# Changing a nanobody against a DUF732 protein, one residue at a time

The target was a DUF732 domain-containing protein from Mycobacteriaceae.

Target sequence: MTVRRHYNFPNNDALSYGRGICDSVTRGESYGQIMGDVKRDVTPSDEYAANYLVSYAVNILCPAEIWQLRNSAAHYQPPGE

Starting nanobody, numbered sequentially rather than by an antibody scheme: QVQLQESGGGLEQAGDSLRLSCAASGLTFSINEMGWFRQAPGKEREFVAYIILRGGTAYYTNSVKGRFTISRDNAKNTVYLQMNSLKPEDTAVYYCARWEPSPSGLPVLGKIYWGQGTQVTVSS

The predicted pose of the binder on its target:
Amino acid sequence: MTVRRHYNFPNNDALSYGRGICDSVTRGESYGQIMGDVKRDVTPSDEYAANYLVSYAVNILCPAEIWQLRNSAAHYQPPGE
Amino acid sequence: QVQLQESGGGLEQAGDSLRLSCAASGLTFSINEMGWFRQAPGKEREFVAYIILRGGTAYYTNSVKGRFTISRDNAKNTVYLQMNSLKPEDTAVYYCARWEPSPSGLPVLGKIYWGQGTQVTVSS
């Protein structure tokens, strides 16, 4: 699958950023923590754009981690709830 | 609604093998991802393995690679976990899980449905 999004990443390095997301999941960071990090670091940073990036970065780069991320996402409350 | 029923757990000695089954029943035609988690006493539930039912691609946590194999029988809506070379650290309640995607289709948003669990105990 090829997904193309116009994102602005730190140092213009999408792959390193995506691998960093995988490392965060492996370290046990929750979906909410990772969403907060992405929204601070990357634009666009609305809920859908951040979720899209986190979801597909993990699904493509570290698919074995997807279920652990899904588990923490079940308890996620978007800001303003 | 889909029900998940695990079976096959038990008491084994280190080095032995055990096969777990998870049968899905109900409206099962939409299920494409199923997996296994485990929870040892005092620990959080951790990922073990999952399989994409269409195509059969499987993924494993590092500690079970080479020892555990997940497989499917799509005609029976059942997945299996073959656990070889069991170790005492494999002792846990093993939960079957299935993934239900959200309408958005994003890989992380959706619901995890859990079975009731089956106990696996490995003595040294």

Every structure and binding outcome described here was predicted by computation, not measured.

## Pro107Ile

When it came to Pro107Ile, predicted binding to the target got much better. In the nanobody's CDR3 loop, proline had rested against target residues Ser55, Tyr56 and Asn59. Isoleucine traded Tyr56 for Ile66 and kept a backbone hydrogen bond to the target's Arg70. Nearby, the backbone of binder Gly105 gained a hydrogen bond to target Asn51.

A branched hydrophobic side chain may have fitted this helical surface better, and removing the proline ring may have let the loop settle. This mutant became the running best.

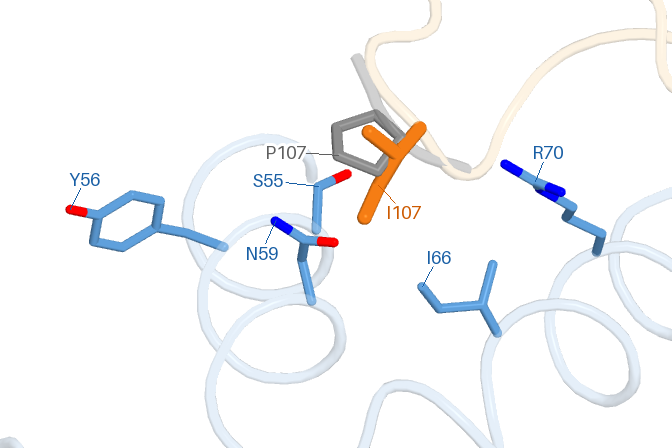
Pro107Ile, with the old side chain in gray, the new one in orange, and target residues Ser55, Tyr56, Asn59, Ile66 and Arg70 in blue. These views use one predicted model apiece and draw its polar contacts as dashes; a bond that most other predictions lack is treated as absent in the text.

## Trp99Tyr

Trp99Tyr destabilized the modelled complex. Both aromatic side chains at this CDR3 position lay against the target's Trp67 and Arg70, but the mutant lost the bond from binder Gly105 to target Asn51, along with the contact between binder Ile112 and target Asn71. Tryptophan's double ring probably covered its two large neighbors more fully than tyrosine could, and Trp99 stayed.

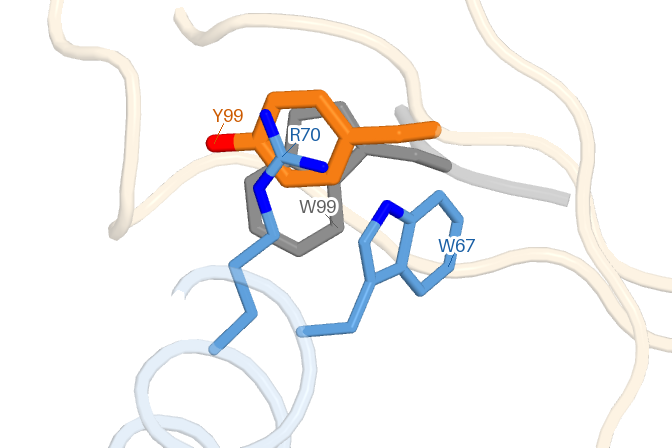
Trp99Tyr beside target residues Trp67 and Arg70.

## Tyr50Lys

With Tyr50Lys, the predicted interaction was severely undermined. This CDR2 tyrosine had hydrogen-bonded to the backbone of target Pro63 and leaned on target Trp67. The lysine mutant could not be placed reliably on the target, so its contacts were unknown. A flexible, charged chain was plausibly a poor substitute for a ring on this largely nonpolar patch. The change was dropped.

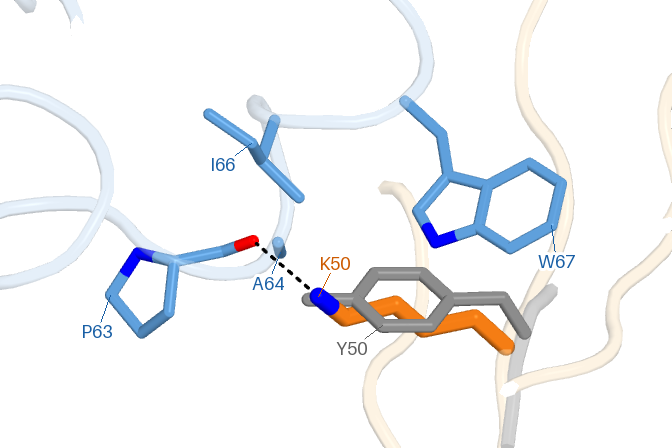
Tyr50Lys with target residues Pro63, Ala64, Ile66 and Trp67.

## Leu109Gly

The effect of Leu109Gly on computed binding was detrimental. The CDR3 leucine had touched the target's Tyr31 and Asn51, whereas glycine made no lasting contact. Binder residues Leu106 and Val108 picked up new interactions, but Gly105 lost its bond to target Asn51. Removing the side chain likely cost packing and loosened the loop, so the running best kept its leucine.

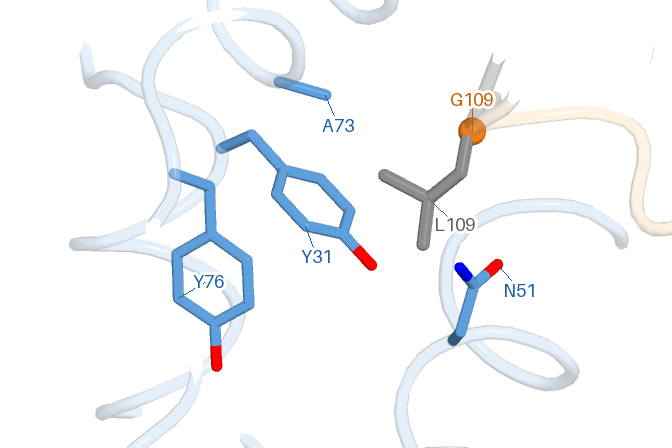
Leu109Gly with target residues Tyr31, Asn51, Ala73 and Tyr76.

## Leu106Met

The prediction for Leu106Met was that binding stayed about flat. Leucine, also in CDR3, had sat against the target's Tyr48 and Tyr52. Methionine held on to both and reached Ser55 as well. The two similarly sized hydrophobic side chains seemed interchangeable against these rings, and the extra contact brought no clear benefit. The change was not carried forward.

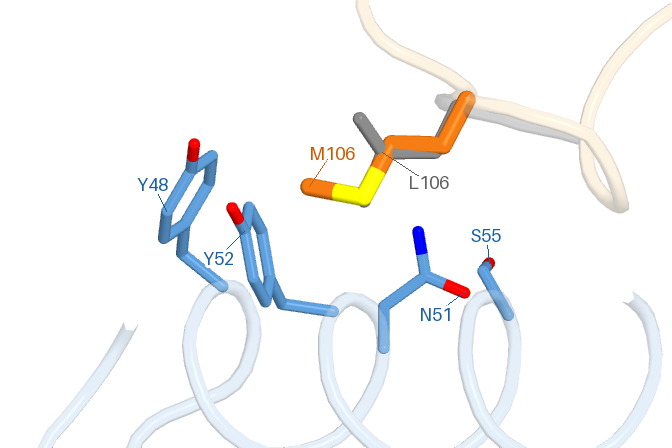
Leu106Met among target residues Tyr48, Asn51, Tyr52 and Ser55.

## Ala97Phe

Relative to the running best, Ala97Phe greatly weakened the predicted association. At the base of CDR3, phenylalanine met the target's Trp67 just as alanine had. However, binder Glu33 lost a hydrogen bond to that tryptophan, and binder Gly105 and Leu109 lost their links to target Asn51 and Tyr31, respectively. The space beside Trp67 was probably too tight to take a ring without disturbing the interface. Alanine remained.

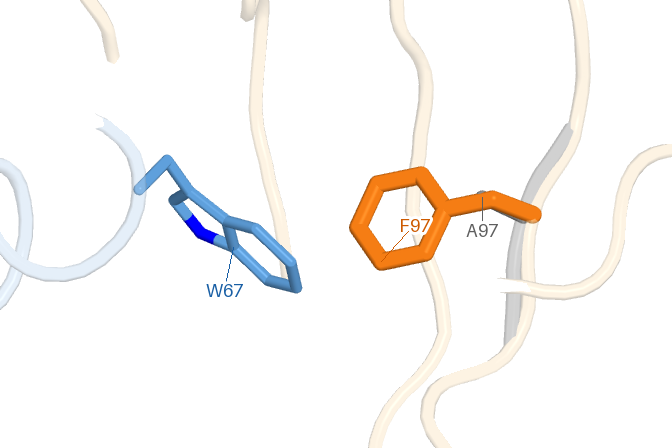
Ala97Phe beside target Trp67, with the old binder laid onto the new pose.

## Tyr50Trp

As for Tyr50Trp, modelled binding got much worse. Tryptophan preserved the CDR2 contact with target Trp67 but not the hydrogen bond to the Pro63 backbone. The nanobody shifted, separating its Ala97 from target Trp67 and its Phe37 from target Asn71, and breaking the bond from its Glu33 to Trp67. In this design, the bulkier ring apparently could not fit without displacing its neighbors, and it was discarded.

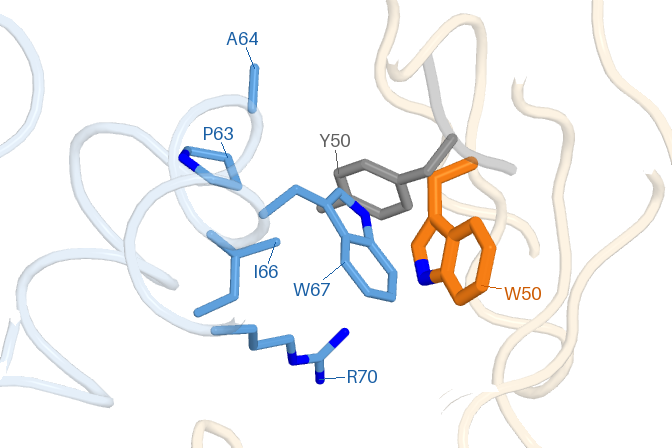
Tyr50Trp with target residues Pro63, Ala64, Ile66, Trp67 and Arg70.

## Val108Tyr

Val108Tyr was predicted to stabilize the complex. The CDR3 valine had contacted the target's Tyr31, Ser55 and Leu69. Tyrosine kept Tyr31, extended to Glu47, Ala73, Tyr76 and Pro78, and formed a hydrogen bond with Glu47. The binding pose moved too, bringing the binder's framework residue Phe47 onto target Ala64 and its Tyr50 against target Pro63 and Ile66, while a few other contacts fell away.

Tyrosine seemed to suit this site by offering a ring to the nonpolar residues and a hydroxyl to the carboxylate. The running best now carried both Pro107Ile and Val108Tyr.

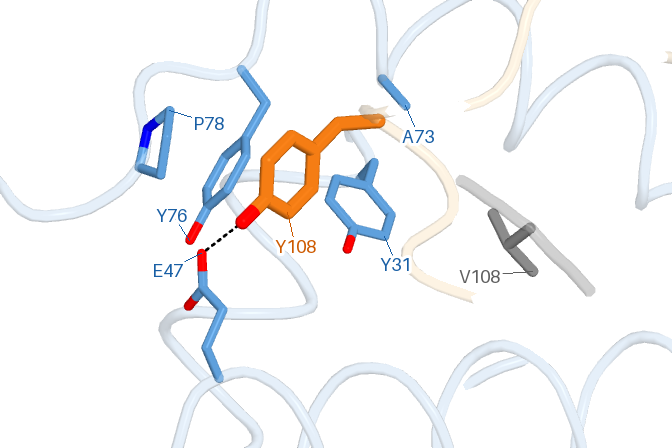
Val108Tyr with target residues Tyr31, Glu47, Ala73, Tyr76 and Pro78, the old binder overlaid on the new pose.

## Ala58Thr

Ala58Thr left the computed interaction essentially undisturbed. Neither alanine nor threonine at this CDR2 position made persistent contact with the target, which probably explains why a little more bulk and polarity went unnoticed. The running best kept Ala58.

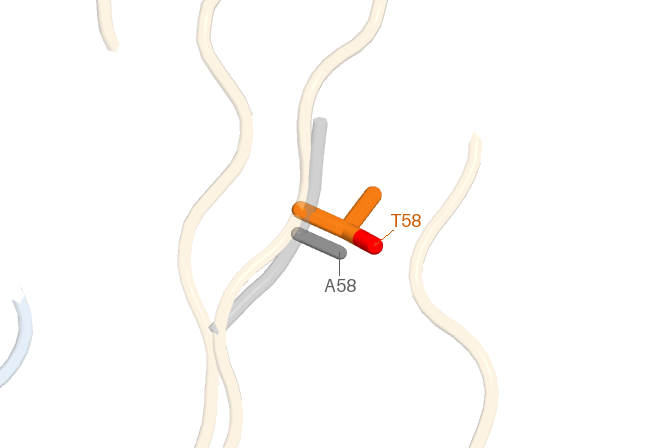
Ala58Thr, with no target residue close enough to be drawn.

## Ile107Glu

The predicted effect of Ile107Glu was strongly detrimental. In the running best's shifted pose, this CDR3 isoleucine nestled among the target's Tyr31, Ser55, Leu69 and Arg70, with its backbone bonded to Asn51. Glutamate formed a salt bridge with Arg70 but gave up the packing against Leu69 and Arg70. Binder Tyr108 also came away from target Glu47.

The new charge pair presumably could not repay the cost of putting a carboxylate in a mostly hydrophobic site. Isoleucine was retained.

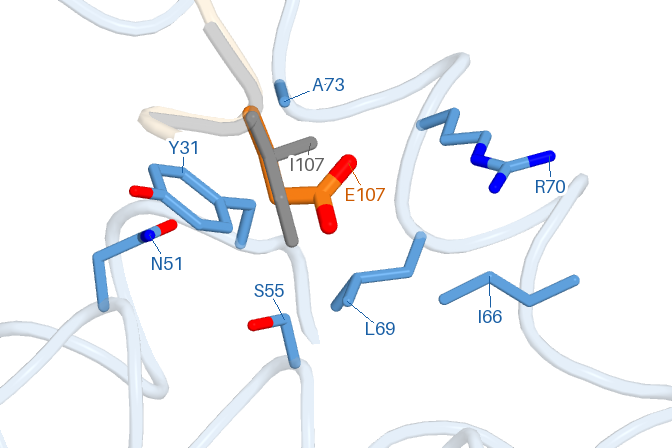
Ile107Glu among target residues including Tyr31, Asn51, Ser55, Leu69 and Arg70.

## Ser104Met

For Ser104Met, expected binding was down. The CDR3 serine had only grazed the target's Tyr48, and methionine settled properly against it. At the same time, binder Leu106 and Tyr108 both lost contact with target Glu47, including the tyrosine's hydrogen bond. The local gain may have pulled the loop away from more valuable interactions, and the change was left behind.

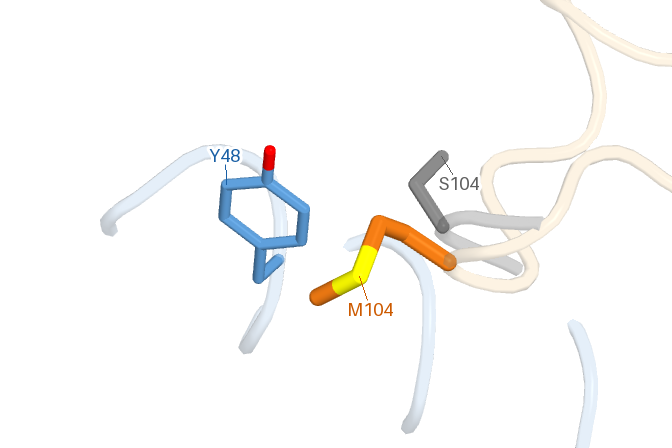
Ser104Met beside target Tyr48.

## Ile107Gln

Compared with the running best, Ile107Gln sharply weakened the modelled association. Glutamine kept the contact with target Tyr31 and the backbone bond to Asn51, and it hydrogen-bonded to Ser55. It no longer lay against Leu69 or Arg70, however, and binder Tyr108 again lost target Glu47.

Since a neutral polar residue also fared badly, glutamate's charge was unlikely to be the whole problem. Lost hydrophobic packing fitted both results, and Ile107 stayed.

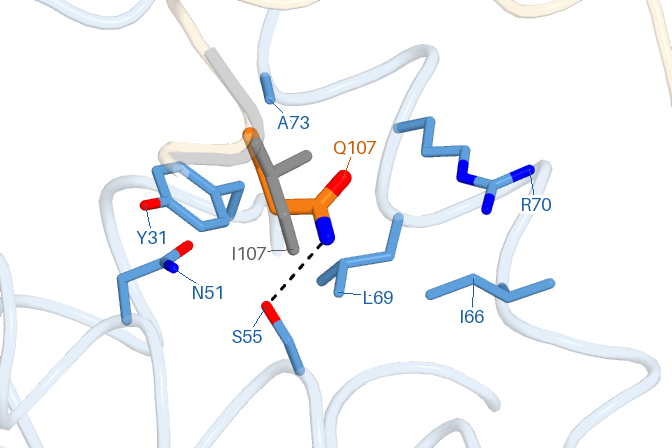
Ile107Gln with target residues including Tyr31, Asn51, Ser55, Leu69 and Arg70.

## Gly105Asn

When it came to Gly105Asn, predicted binding got worse. Asparagine made the same backbone hydrogen bond to target Asn51 as glycine and added no new contact, while binder Tyr108 lost its hydrogen bond to target Glu47. Glycine allows backbone shapes that strain most other residues, so replacing it may have altered the course of CDR3. The mutant was set aside.

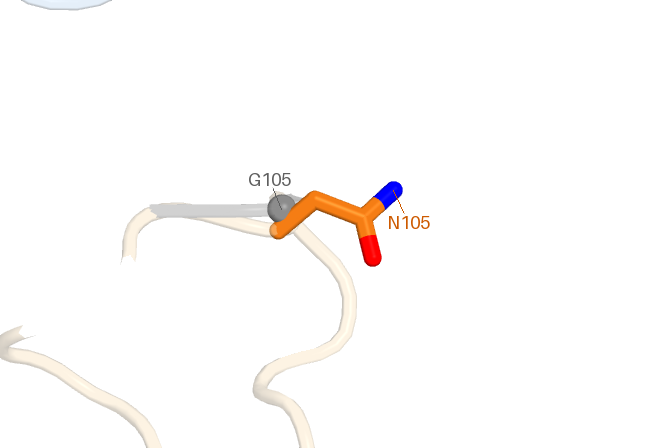
Gly105Asn, with no target residue near enough to be shown.

## Tyr108Gly

Tyr108Gly greatly destabilized the computed complex. Removing the CDR3 ring erased its contacts with the target's Tyr31, Glu47, Ala73, Tyr76 and Pro78, and glycine made only a backbone hydrogen bond to Asn51. Binder Gly105 lost its own bond to that asparagine, and binder Phe47 left target Ala64. Several contacts from before Val108Tyr returned, but they evidently could not replace the tyrosine, which was kept.

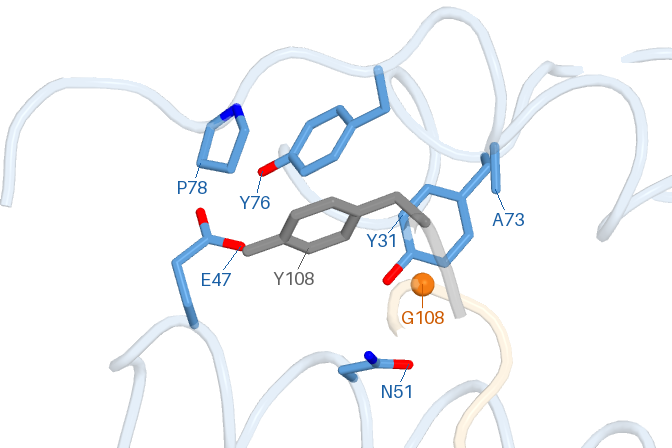
Tyr108Gly with target residues Tyr31, Glu47, Asn51, Ala73, Tyr76 and Pro78.

## Tyr108Phe

Tyr108Phe badly undermined the predicted interaction. Phenylalanine lacks only tyrosine's hydroxyl, yet it lost more than the hydrogen bond to target Glu47. While still touching Tyr31, the ring moved to the target's Val54, Ser55, Val58, Ile66, Leu69 and Arg70, and binder Tyr50 stopped packing against target Pro63 and Ile66.

The hydroxyl therefore appeared to hold the ring in its site. Without it, the ring moved toward the surface that Ile107 used in the running best. Tyrosine remained at position 108.

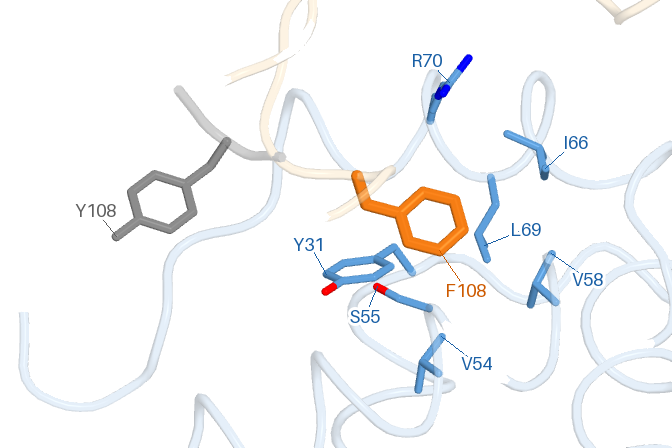
Tyr108Phe with target residues Tyr31, Val54, Ser55, Val58, Ile66, Leu69 and Arg70, the old binder laid onto the new pose.

## Trp99Glu

The effect of Trp99Glu on modelled binding was highly detrimental. Like tryptophan, glutamate touched the target's Trp67 and Arg70, and it added a salt bridge to the arginine. Elsewhere, binder Phe47 lost target Ala64 and binder Tyr108 lost target Ala73. Together with the earlier tyrosine mutant, this suggested that a broad aromatic face mattered more at this CDR3 position than a complementary charge. The change was not adopted.

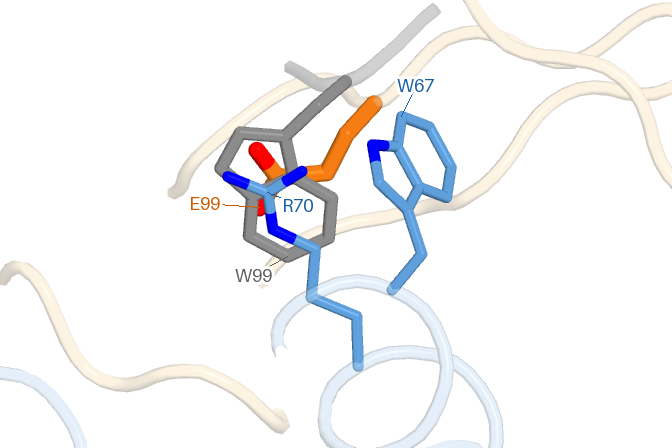
Trp99Glu beside target residues Trp67 and Arg70.

## Tyr50Trp in the presence of Tyr108

This time, the call for Tyr50Trp was that predicted binding was about flat. Tyrosine had contacted the target's Pro63, Ile66 and Trp67 and hydrogen-bonded to the Pro63 backbone. Tryptophan kept only Trp67, and binder Phe47, Ala97 and Ile112 lost contacts too.

Those losses did not explain the neutral result. The same change had been very damaging before Val108Tyr, so the tyrosine in CDR3 may have made the design more tolerant in CDR2. With no gain, the running best kept Tyr50.

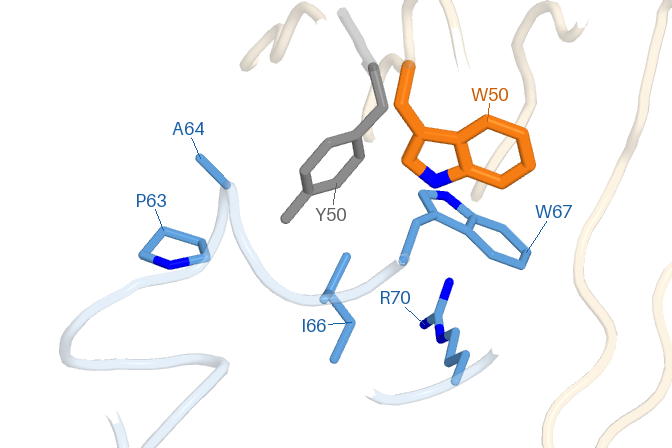
Tyr50Trp near target residues Pro63, Ala64, Ile66, Trp67 and Arg70.

## Tyr50Leu

Relative to the running best, Tyr50Leu weakened the predicted association. Leucine reached target Trp67 but lost tyrosine's contacts with Pro63 and Ile66, including the hydrogen bond. Tryptophan had lost the same interactions in this background with little effect, so the missing bond alone could not account for the result. An aromatic ring may have offered a better surface to Trp67. The change was dropped.

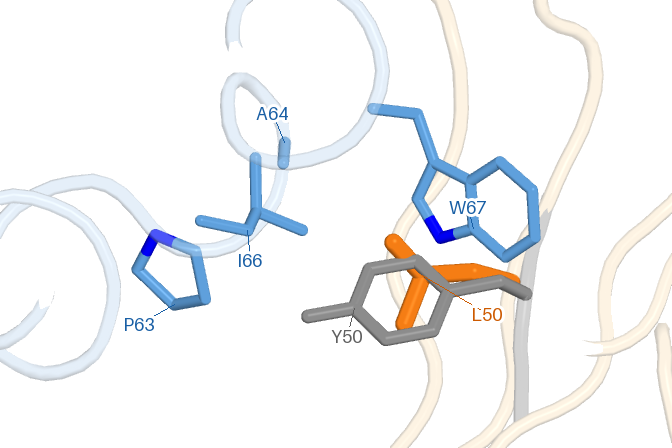
Tyr50Leu with target residues Pro63, Ala64, Ile66 and Trp67.

## The final design and what this target wants

The best design overall combined Pro107Ile and Val108Tyr. It was predicted to bind far better than the starting nanobody, with a confidently modelled interface.

Final sequence: QVQLQESGGGLEQAGDSLRLSCAASGLTFSINEMGWFRQAPGKEREFVAYIILRGGTAYYTNSVKGRFTISRDNAKNTVYLQMNSLKPEDTAVYYCARWEPSPSGLIYLGKIYWGQGTQVTVSS

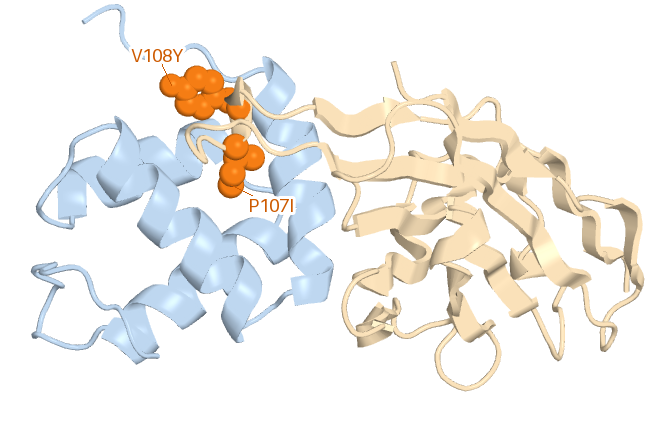
The whole final complex, with the target in pale blue, the binder in pale orange, and the side chains changed by Pro107Ile and Val108Tyr as orange spheres.

The predictions favored a binder that held two neighboring parts of the target. On one, CDR3 needed a hydrophobic side chain at 107, with isoleucine fitting among the target's Tyr31, Ser55, Leu69 and Arg70. It also did best with tyrosine at 108, reaching target Tyr76 and Pro78 and hydrogen-bonding to Glu47. In support, the loop preferred its small Ser104 and Gly105. Before Tyr108 was introduced, leucine and methionine served about equally at 106, and leucine beat glycine at 109.

The other part centered on the target's Trp67 and Arg70. Here the models favored a broad tryptophan at binder position 99, a small alanine at 97 and an aromatic residue at 50, most dependably tyrosine. Binder Glu33 formed a salt bridge with Arg70, and Phe37, Phe47, Tyr59 and Ile112 added packing, although none of these positions was varied.

The predictions argued against polar or charged side chains at 107, glutamate at 99, lysine at 50, extra bulk at 97, and removing the hydroxyl at 108. On this target, a new salt bridge or hydrogen bond was a poor trade for predicted binding when it replaced a well-fitted hydrophobic side chain.